# Editing a minibinder against a SpoIIAA-like protein

The target is a SpoIIAA-like protein from Marinifilum flexuosum.

Target sequence: MADVVYDKVEVKNSCVIIRSFYGFVEIHEVLDSFLHMRDSLICKNVIGIVTDFESANLNFKLSDLEIVVKHINNEGIYKNIKLAIVVDTPKKTVFPIIAQAKLKEAKLKPFASLKAAMNWVCN

Starting binder sequence: MSELEKKLLEFVLEFLDDIENIEQLRIAVKVYYEWVKKENGEEEDEEEFEELYDKMAKRVKKEKKN

The two are predicted to dock like this:
């Protein structure tokens, strides 16, 4: 079970959502977080979502990614939003790369630091 | 077996039950190989990577038959 903390960061005329996961993360918590962002946080000027897994233990399988990938592929709102994933280990890094390969229009990329992720999302 | 090969095998075996196809295996091997090279300040070698990948693919095939 994980805690999720959201921050909205204004960058010029745009906005970036930073969501930070803490503890043992189940795949349904990742999906629920996407649903929460869709319903409550994403608006016209959101250009990026940075997901920080540095304090997280990913307690799900590679095959579990399909439910999140399907959500992202089925929702048009993500096509203009850069999805940066901050991961601090090679094991965690495999997950976003596999997800990236399954995405149709959305852009998703792993990064080793929040700074690198923010830079990519904003440029 | 080299130390890199041993560590790579250990890493791949953590994903053994999760890896559904050859593309996922290649991604896992590449992620770890690149990570080690970056940590060691070493340049990537395509022939070295392909040799390591082939060894991992053969080993995973053997492990899944058991």
């Amino acid at each position: 079970m994980a805690d999720v903390v959201y921050d909205k960061v204004e960058v010029k005329n745009s906005c970036v959502i930073i969501r930070s996961f803490y503890g043992f993360v189940e795949i349904h918590e990742v999906l629920d977080s996407f649903l929460h962002m869709r319903d409550s946080l994403i608006c016209k000027n959101v250009i990026g979502i940075v997901t920080d897994f540095e304090s997280a233990n990913l307690n799900f399988k590679l095959s579990d990614l399909e439910i999140v990938v399907k959500h992202i592929n089925n929702e048009g709102i993500y096509k203009n939003i850069k999805l940066a994933i901050v991961v601090d280990t090679p094991k965690k890094t495999v997950f976003p790369i596999i997800a990236q390969a399954k995405l149709k229009e959305a852009k998703l990329k792993p990064f080793a630091s929040l700074k690198a992720a923010m830079n990519w999302v904003c440029n | 077996m080299s130390e890199l090969e041993k560590k790579l095998l250990e890493f791949v075996l953590e994903f053994l039950d999760d890896i559904e196809n050859i593309e996922q295996l290649r991604i896992a091997v590449k992620v770890y190989y690149e990570w080690v090279k970056k940590e060691n300040g070493e340049e990537e070698d395509e022939e070295e990577f392909e040799e390591l990948y082939d060894k991992m693919a053969k080993r995973v095939k053997k492990e899944k038959k058991n």

All structures here are computed, and every binding outcome is a prediction drawn from them rather than a measurement.

## Design 1: W35→D

The W35→D variant is predicted to lose affinity for the target. In the starting design, W35 on the binder's second helix rests against target P90, and the variant has no reliably modelled binding position. Aromatic rings pair well with proline, so a short, charged aspartate probably leaves that nonpolar surface uncovered. The starting sequence remains the best design so far.

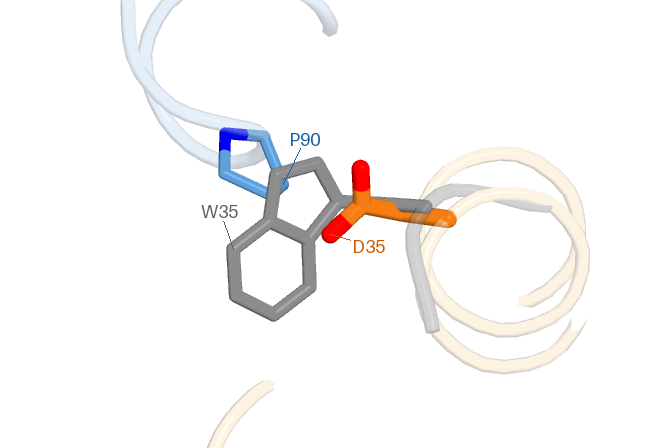
W35→D beside target P90, with the old side chain in gray, the new one in orange and target residues in blue. The close-ups each come from a single predicted structure, whose polar contacts are dashed; some don't hold up in repeat predictions, and the text doesn't count them.

## Design 2: N21→D

The predicted affinity conferred by N21→D exceeds that of the starting design. Position 21 lies in the loop between the binder's first and second helices, and neither residue keeps a steady contact with the target. Contacts therefore do not explain the gain, although the added negative charge might suit nearby target lysines or settle the loop. N21→D is carried forward in the new best design so far.

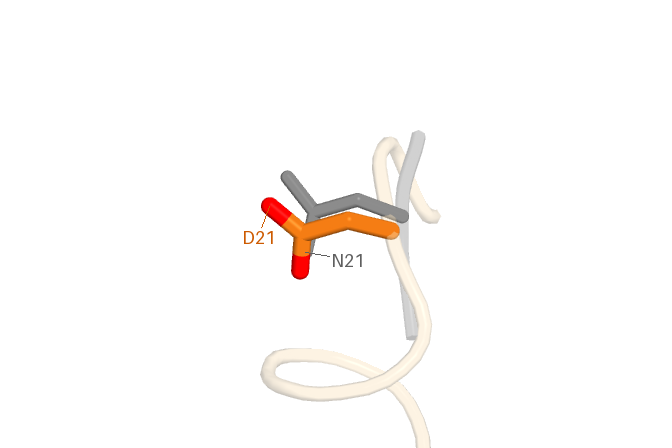
N21→D, with no target residue near enough to be drawn.

## Design 3: L9→F/Q24→E

With L9→F/Q24→E in place, the modelled binder appears to match the best design so far. Position 9, on the first helix, stays clear of the target. On the second helix, E24 preserves the glutamine's packing against target I98 and adds a salt bridge to target K102, while binder E14 gains one to target K91. Exposed charge pairs may barely repay the cost of shedding water, or F9 may offset their benefit. Neither edit is kept.

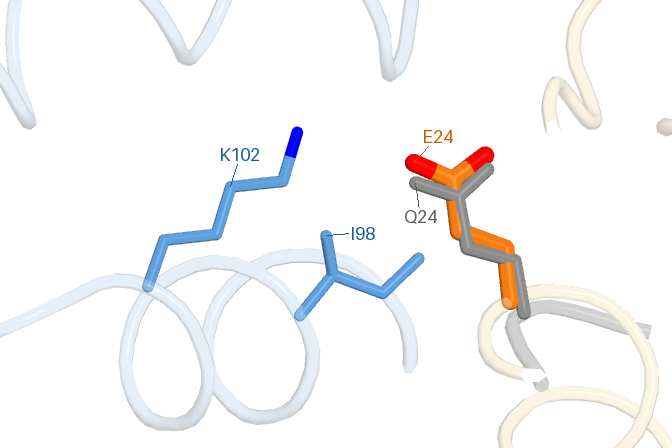
Q24→E with target I98 and K102.

## Design 4: M1→P

In terms of predicted binding, M1→P leaves the binder on par with the best design so far. Neither residue at the binder's N-terminus holds a contact with the target, and proline's backbone constraint probably matters little at a free end. The edit is not retained.

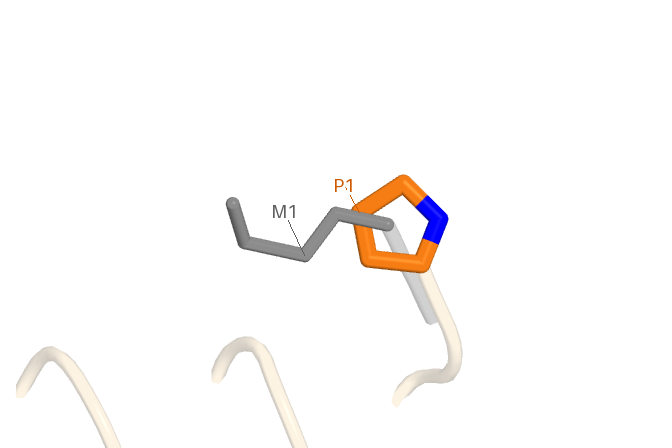
M1→P, with no target residue close enough to appear.

## Design 5: E20→Y/Y32→F

The E20→Y/Y32→F variant is expected to lose a great deal of affinity. Beforehand, E20 in the binder's loop only grazes target S63 and K102, and Y32 on the second helix lies against target P90. Afterwards, the binder cannot be placed with confidence. A bulky, uncharged ring may suit the polar rim poorly, or the hydroxyl of Y32 may matter, but the paired edits cannot be separated. Both are dropped.

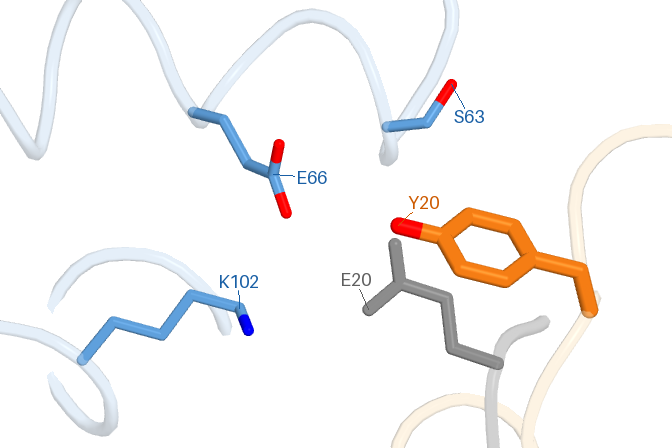
E20→Y with target S63, E66 and K102.

## Design 6: F11→Y/E14→K

The computed affinity conferred by F11→Y/E14→K falls far below that of the best design so far. On the binder's first helix, F11 nestles against target P90, K91 and V94, while E14 brushes K91. The variant has no dependable bound arrangement. Tyrosine brings a hydroxyl to a largely nonpolar contact, and lysine sets a positive charge near the target's own. Either could be responsible, and neither is kept.

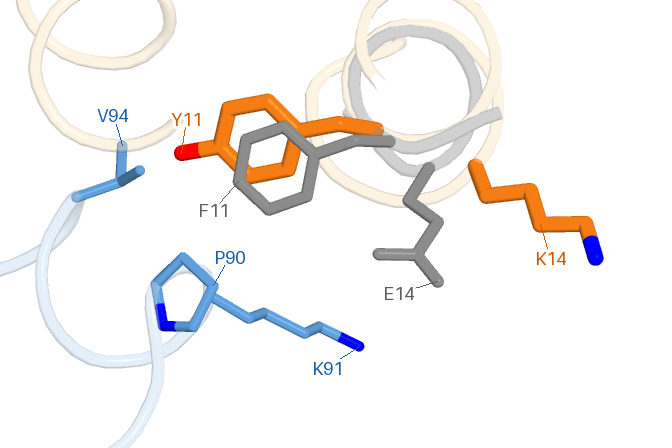
F11→Y/E14→K laid onto the earlier design's pose, with target P90, K91 and V94.

## Design 7: F11→E/D18→Q

With F11→E/D18→Q in place, the binder is predicted to underperform the best design so far. E11 loses the phenylalanine's hold on target P90, K91 and V94. Further along the first helix, Q18 reproduces what the aspartate does, lying against target K61 and L62 and hydrogen bonding to the L62 backbone. The lost aromatic packing is the visible change, though the missing charge at position 18 may also count. The pair is set aside.

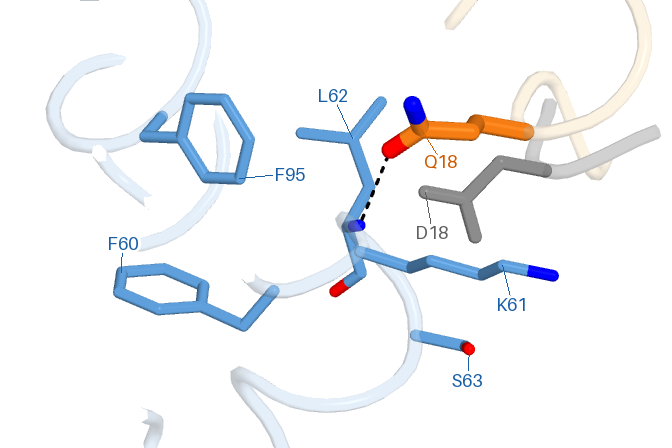
D18→Q with target F60, K61, L62, S63 and F95.

## Design 8: D18→T

For binding the target, D18→T is predicted to make the binder far inferior to the best design so far. No convincing complex forms in the model. Binder D18 meets the target where the loop residue K61 leads into a helix at L62, and a carboxylate is well suited to the free backbone NH groups at such a helix start. Threonine, neutral and branched, probably cannot fill that role. D18 stays.

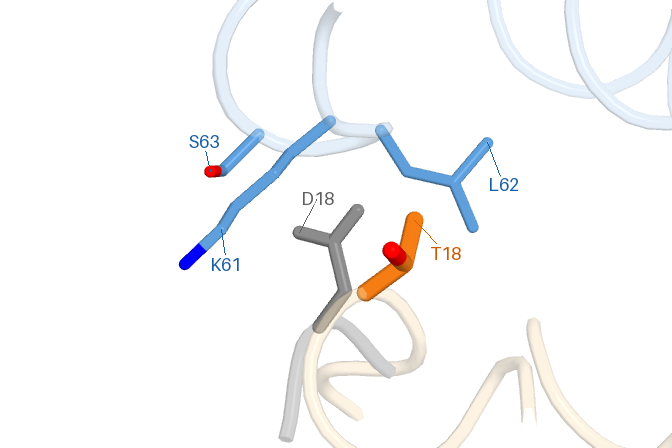
D18→T laid onto the earlier design's pose, with target K61, L62 and S63.

## Design 9: F11→M/Y32→W

The F11→M/Y32→W variant is predicted to lose much of its affinity. Both original binder residues touch target P90, with F11 also reaching K91 and V94, and the variant's placement is uncertain. Flexible methionine lacks the flat face of phenylalanine, while tryptophan may be too large for the space tyrosine occupies. The blame cannot be divided, and both edits are discarded.

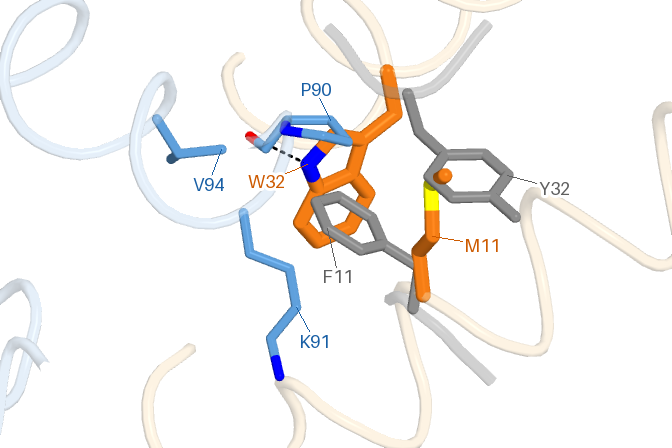
F11→M/Y32→W with target P90, K91 and V94.

## Design 10: F11→N

The predicted affinity conferred by F11→N trails that of the best design so far. Binder N11 makes no lasting contact where phenylalanine covers target P90, K91 and V94. A small amide is presumably too short and polar for a surface formed by proline, valine and the hydrocarbon stem of lysine. This single edit shows that position 11 matters in its own right, and F11 stays.

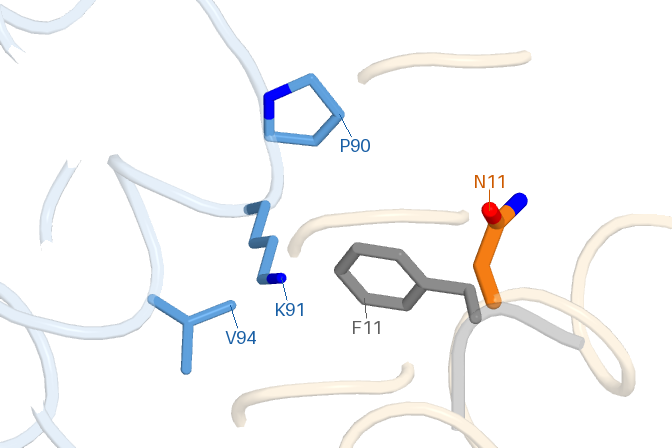
F11→N with target P90, K91 and V94.

## Design 11: F15→V/E20→Q

With F15→V/E20→Q in place, the modelled binder falls well short of the best design so far. F15, on the first helix, spans target L62, K91, V94 and F95, whereas E20 merely skims S63 and K102. The variant finds no trustworthy position on the target. Valine would likely leave a hollow in the hydrophobic center, but this is also another design that removes the charge of E20, so neither cause is established. Both edits are rejected.

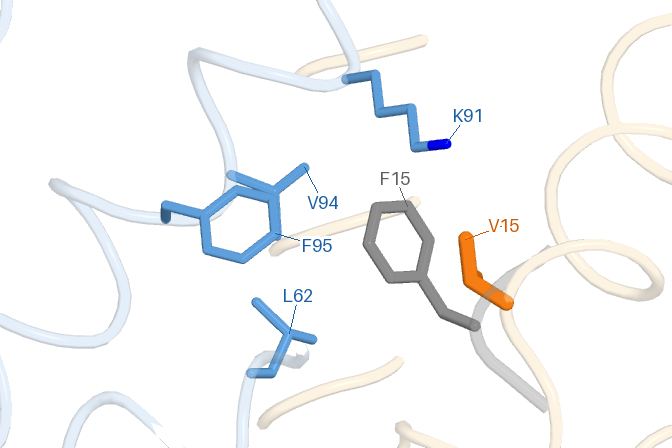
F15→V laid onto the earlier design's pose, with target L62, K91, V94 and F95.

## Design 12: F11→Y

In predicted binding, F11→Y alone makes the binder much poorer than the best design so far. The packing of binder F11 on target P90, K91 and V94 gives way to an unresolved complex. The added hydroxyl may be crowded or lack a partner, which could explain why tyrosine fares worse than the smaller asparagine. This edit is enough to account for design 6, leaving the effect of E14→K unknown. It is not kept.

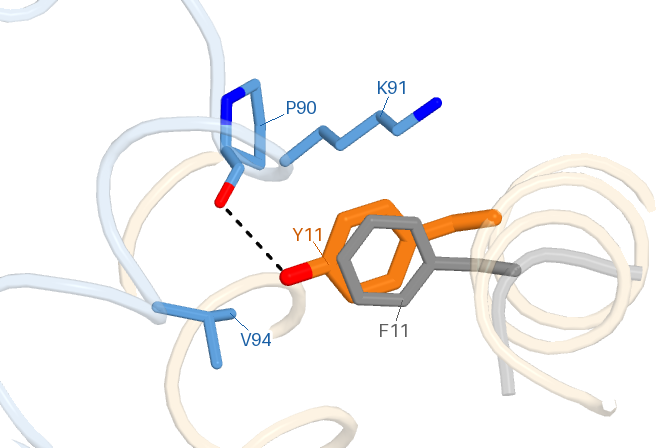
F11→Y with target P90, K91 and V94.

## Design 13: F11→M/D18→Y

The F11→M/D18→Y variant is expected to suffer a large loss of affinity, and its binding position is unreliable. The edits disturb both the binder's ring against target P90, K91 and V94 and its hydrogen bond to the target L62 backbone. Tyrosine seems a poor substitute for a compact carboxylate, but methionine also features in the loss in design 9 and may contribute. Neither edit is carried forward.

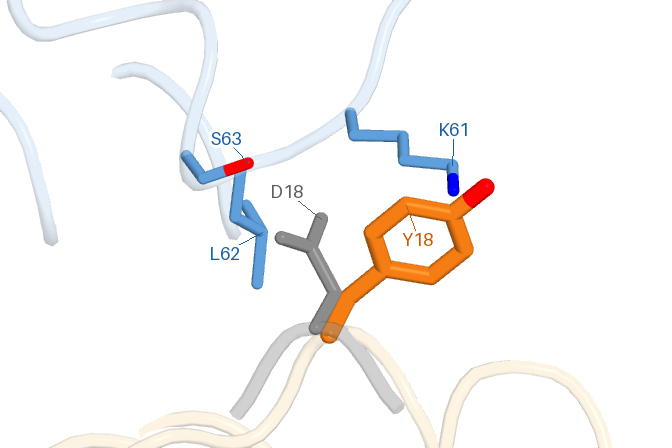
D18→Y laid onto the earlier design's pose, with target K61, L62 and S63.

## Design 14: D18→Q

The computed affinity conferred by D18→Q alone lies far below that of the best design so far. The contacts of binder D18 with target K61 and L62 give way to an uncertain placement, suggesting that aspartate's charge or short reach matters. Yet Q18 keeps those contacts in design 7, which loses less despite also lacking F11. The contacts do not explain this difference, so the size of the penalty deserves caution. D18 is retained.

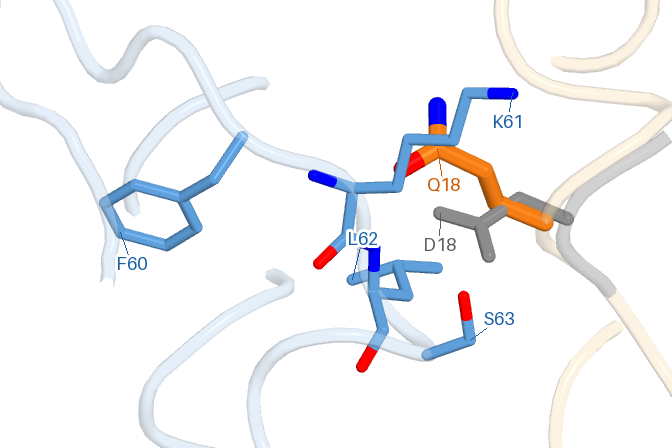
D18→Q laid onto the earlier design's pose, with target F60, K61, L62 and S63.

## Design 15: E14→L

With E14→L in place, the binder is predicted to bind less well than the best design so far. Both residues make only glancing contact with target K91 from the binder's first helix. Leucine gains no real packing and gives up a negative charge that can pair with this lysine, as design 3 shows. Lost electrostatic attraction is a plausible cause, and E14 stays.

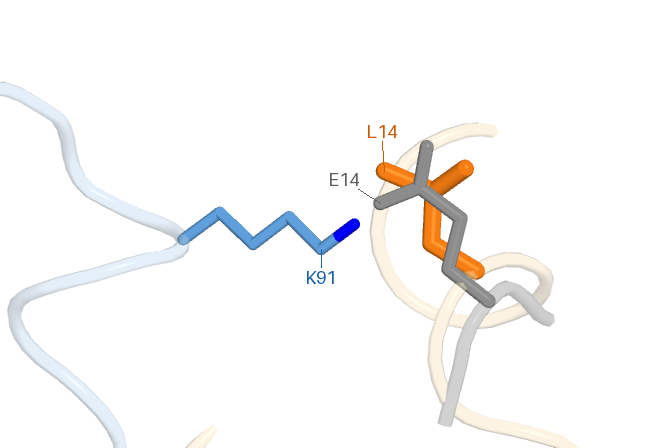
E14→L beside target K91.

## Design 16: L9→Q/A28→I

In terms of predicted binding, L9→Q/A28→I makes the binder far superior to the best design so far. On the second helix, A28 scarcely reaches target V94, whereas I28 packs against it, apparently filling spare room with a branched hydrocarbon. Position 9 still has no steady target contact, and binder E14 forms a salt bridge with target K91.

That bridge also appears in design 3 without an overall gain, so the new packing is the likelier explanation. Neither edit is tested alone, however, and Q9 could help indirectly. Both join N21→D in the new best design so far.

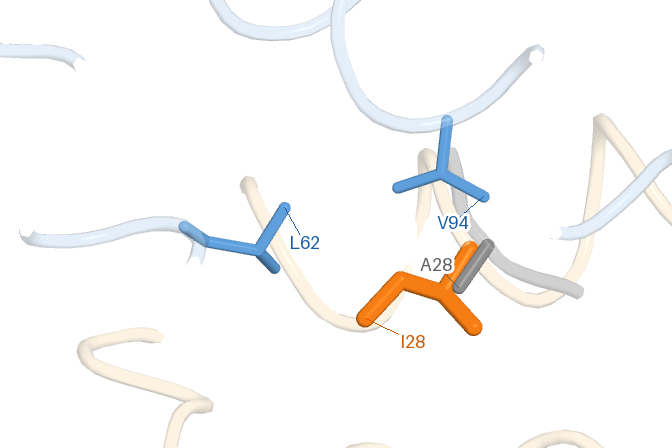
A28→I with target L62 and V94.

## Design 17: E34→K

The E34→K variant is predicted to keep roughly the affinity of the best design so far. Position 34 is on the binder's second helix, and neither side chain engages the target steadily. The charge reversal is probably tolerated because it lies outside the interface. The edit is not adopted.

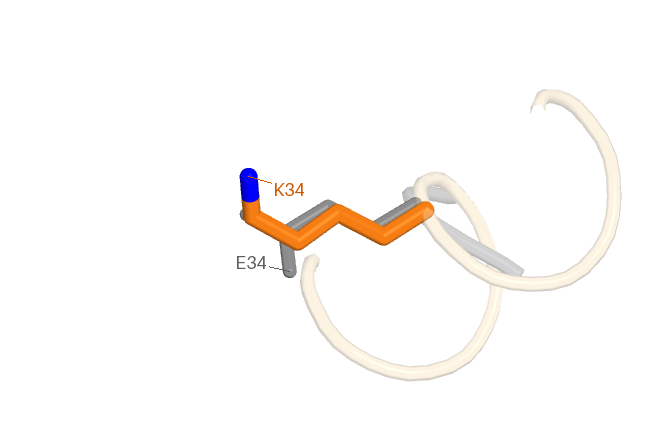
E34→K, with no target residue within drawing range.

## The final binder

The best design overall is design 16, which carries L9→Q/N21→D/A28→I. Its interface is modelled with confidence, and its predicted binding is far stronger than that of the starting design.

Final binder sequence: MSELEKKLQEFVLEFLDDIEDIEQLRIIVKVYYEWVKKENGEEEDEEEFEELYDKMAKRVKKEKKN

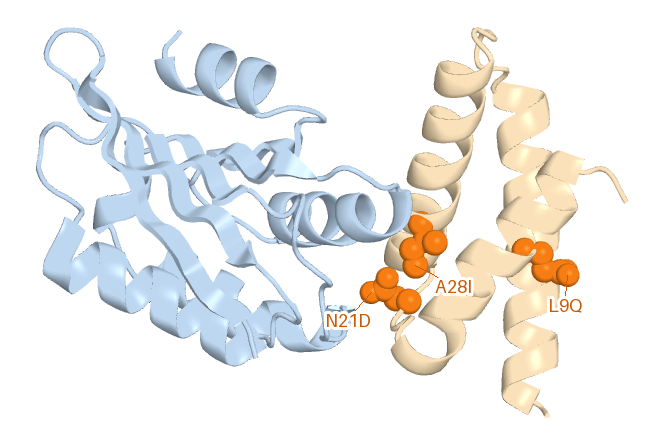
The whole final complex, with the target in pale blue, the binder in pale orange and side chains that differ from the start as orange spheres.

## What this target wants from a binder

The predictions favor close nonpolar packing along the target helix bearing P90, V94 and I98. From the binder's first helix, F11 covers target P90, K91 and V94, and F15 extends the contact to L62 and F95. From the second, I28 meets V94, V31 meets P90, T93 and V94, and Y32 and W35 rest on P90. Binder I27 lies against target I97 and I98, with Q24 also touching I98. Positions 27 and 31 go untested, and the preferences for F15, I28 and Y32 rest on paired edits.

At the rim, the predictions favor well-placed acids. Binder D18 hydrogen bonds to the backbone of target L62 and S63 in the final model, and E14 pairs with target K91. Aspartate is preferred to asparagine at binder position 21 despite making no steady contact, whereas a further salt bridge from position 24 comes with no net gain.

The changes to avoid, by these predictions, are polar residues or even an added hydroxyl at binder position 11, neutral replacements for D18 or leucine for E14, and a small acid in place of W35. Shrinking F15, altering Y32 and neutralizing E20 are also suspect, though none is tested alone.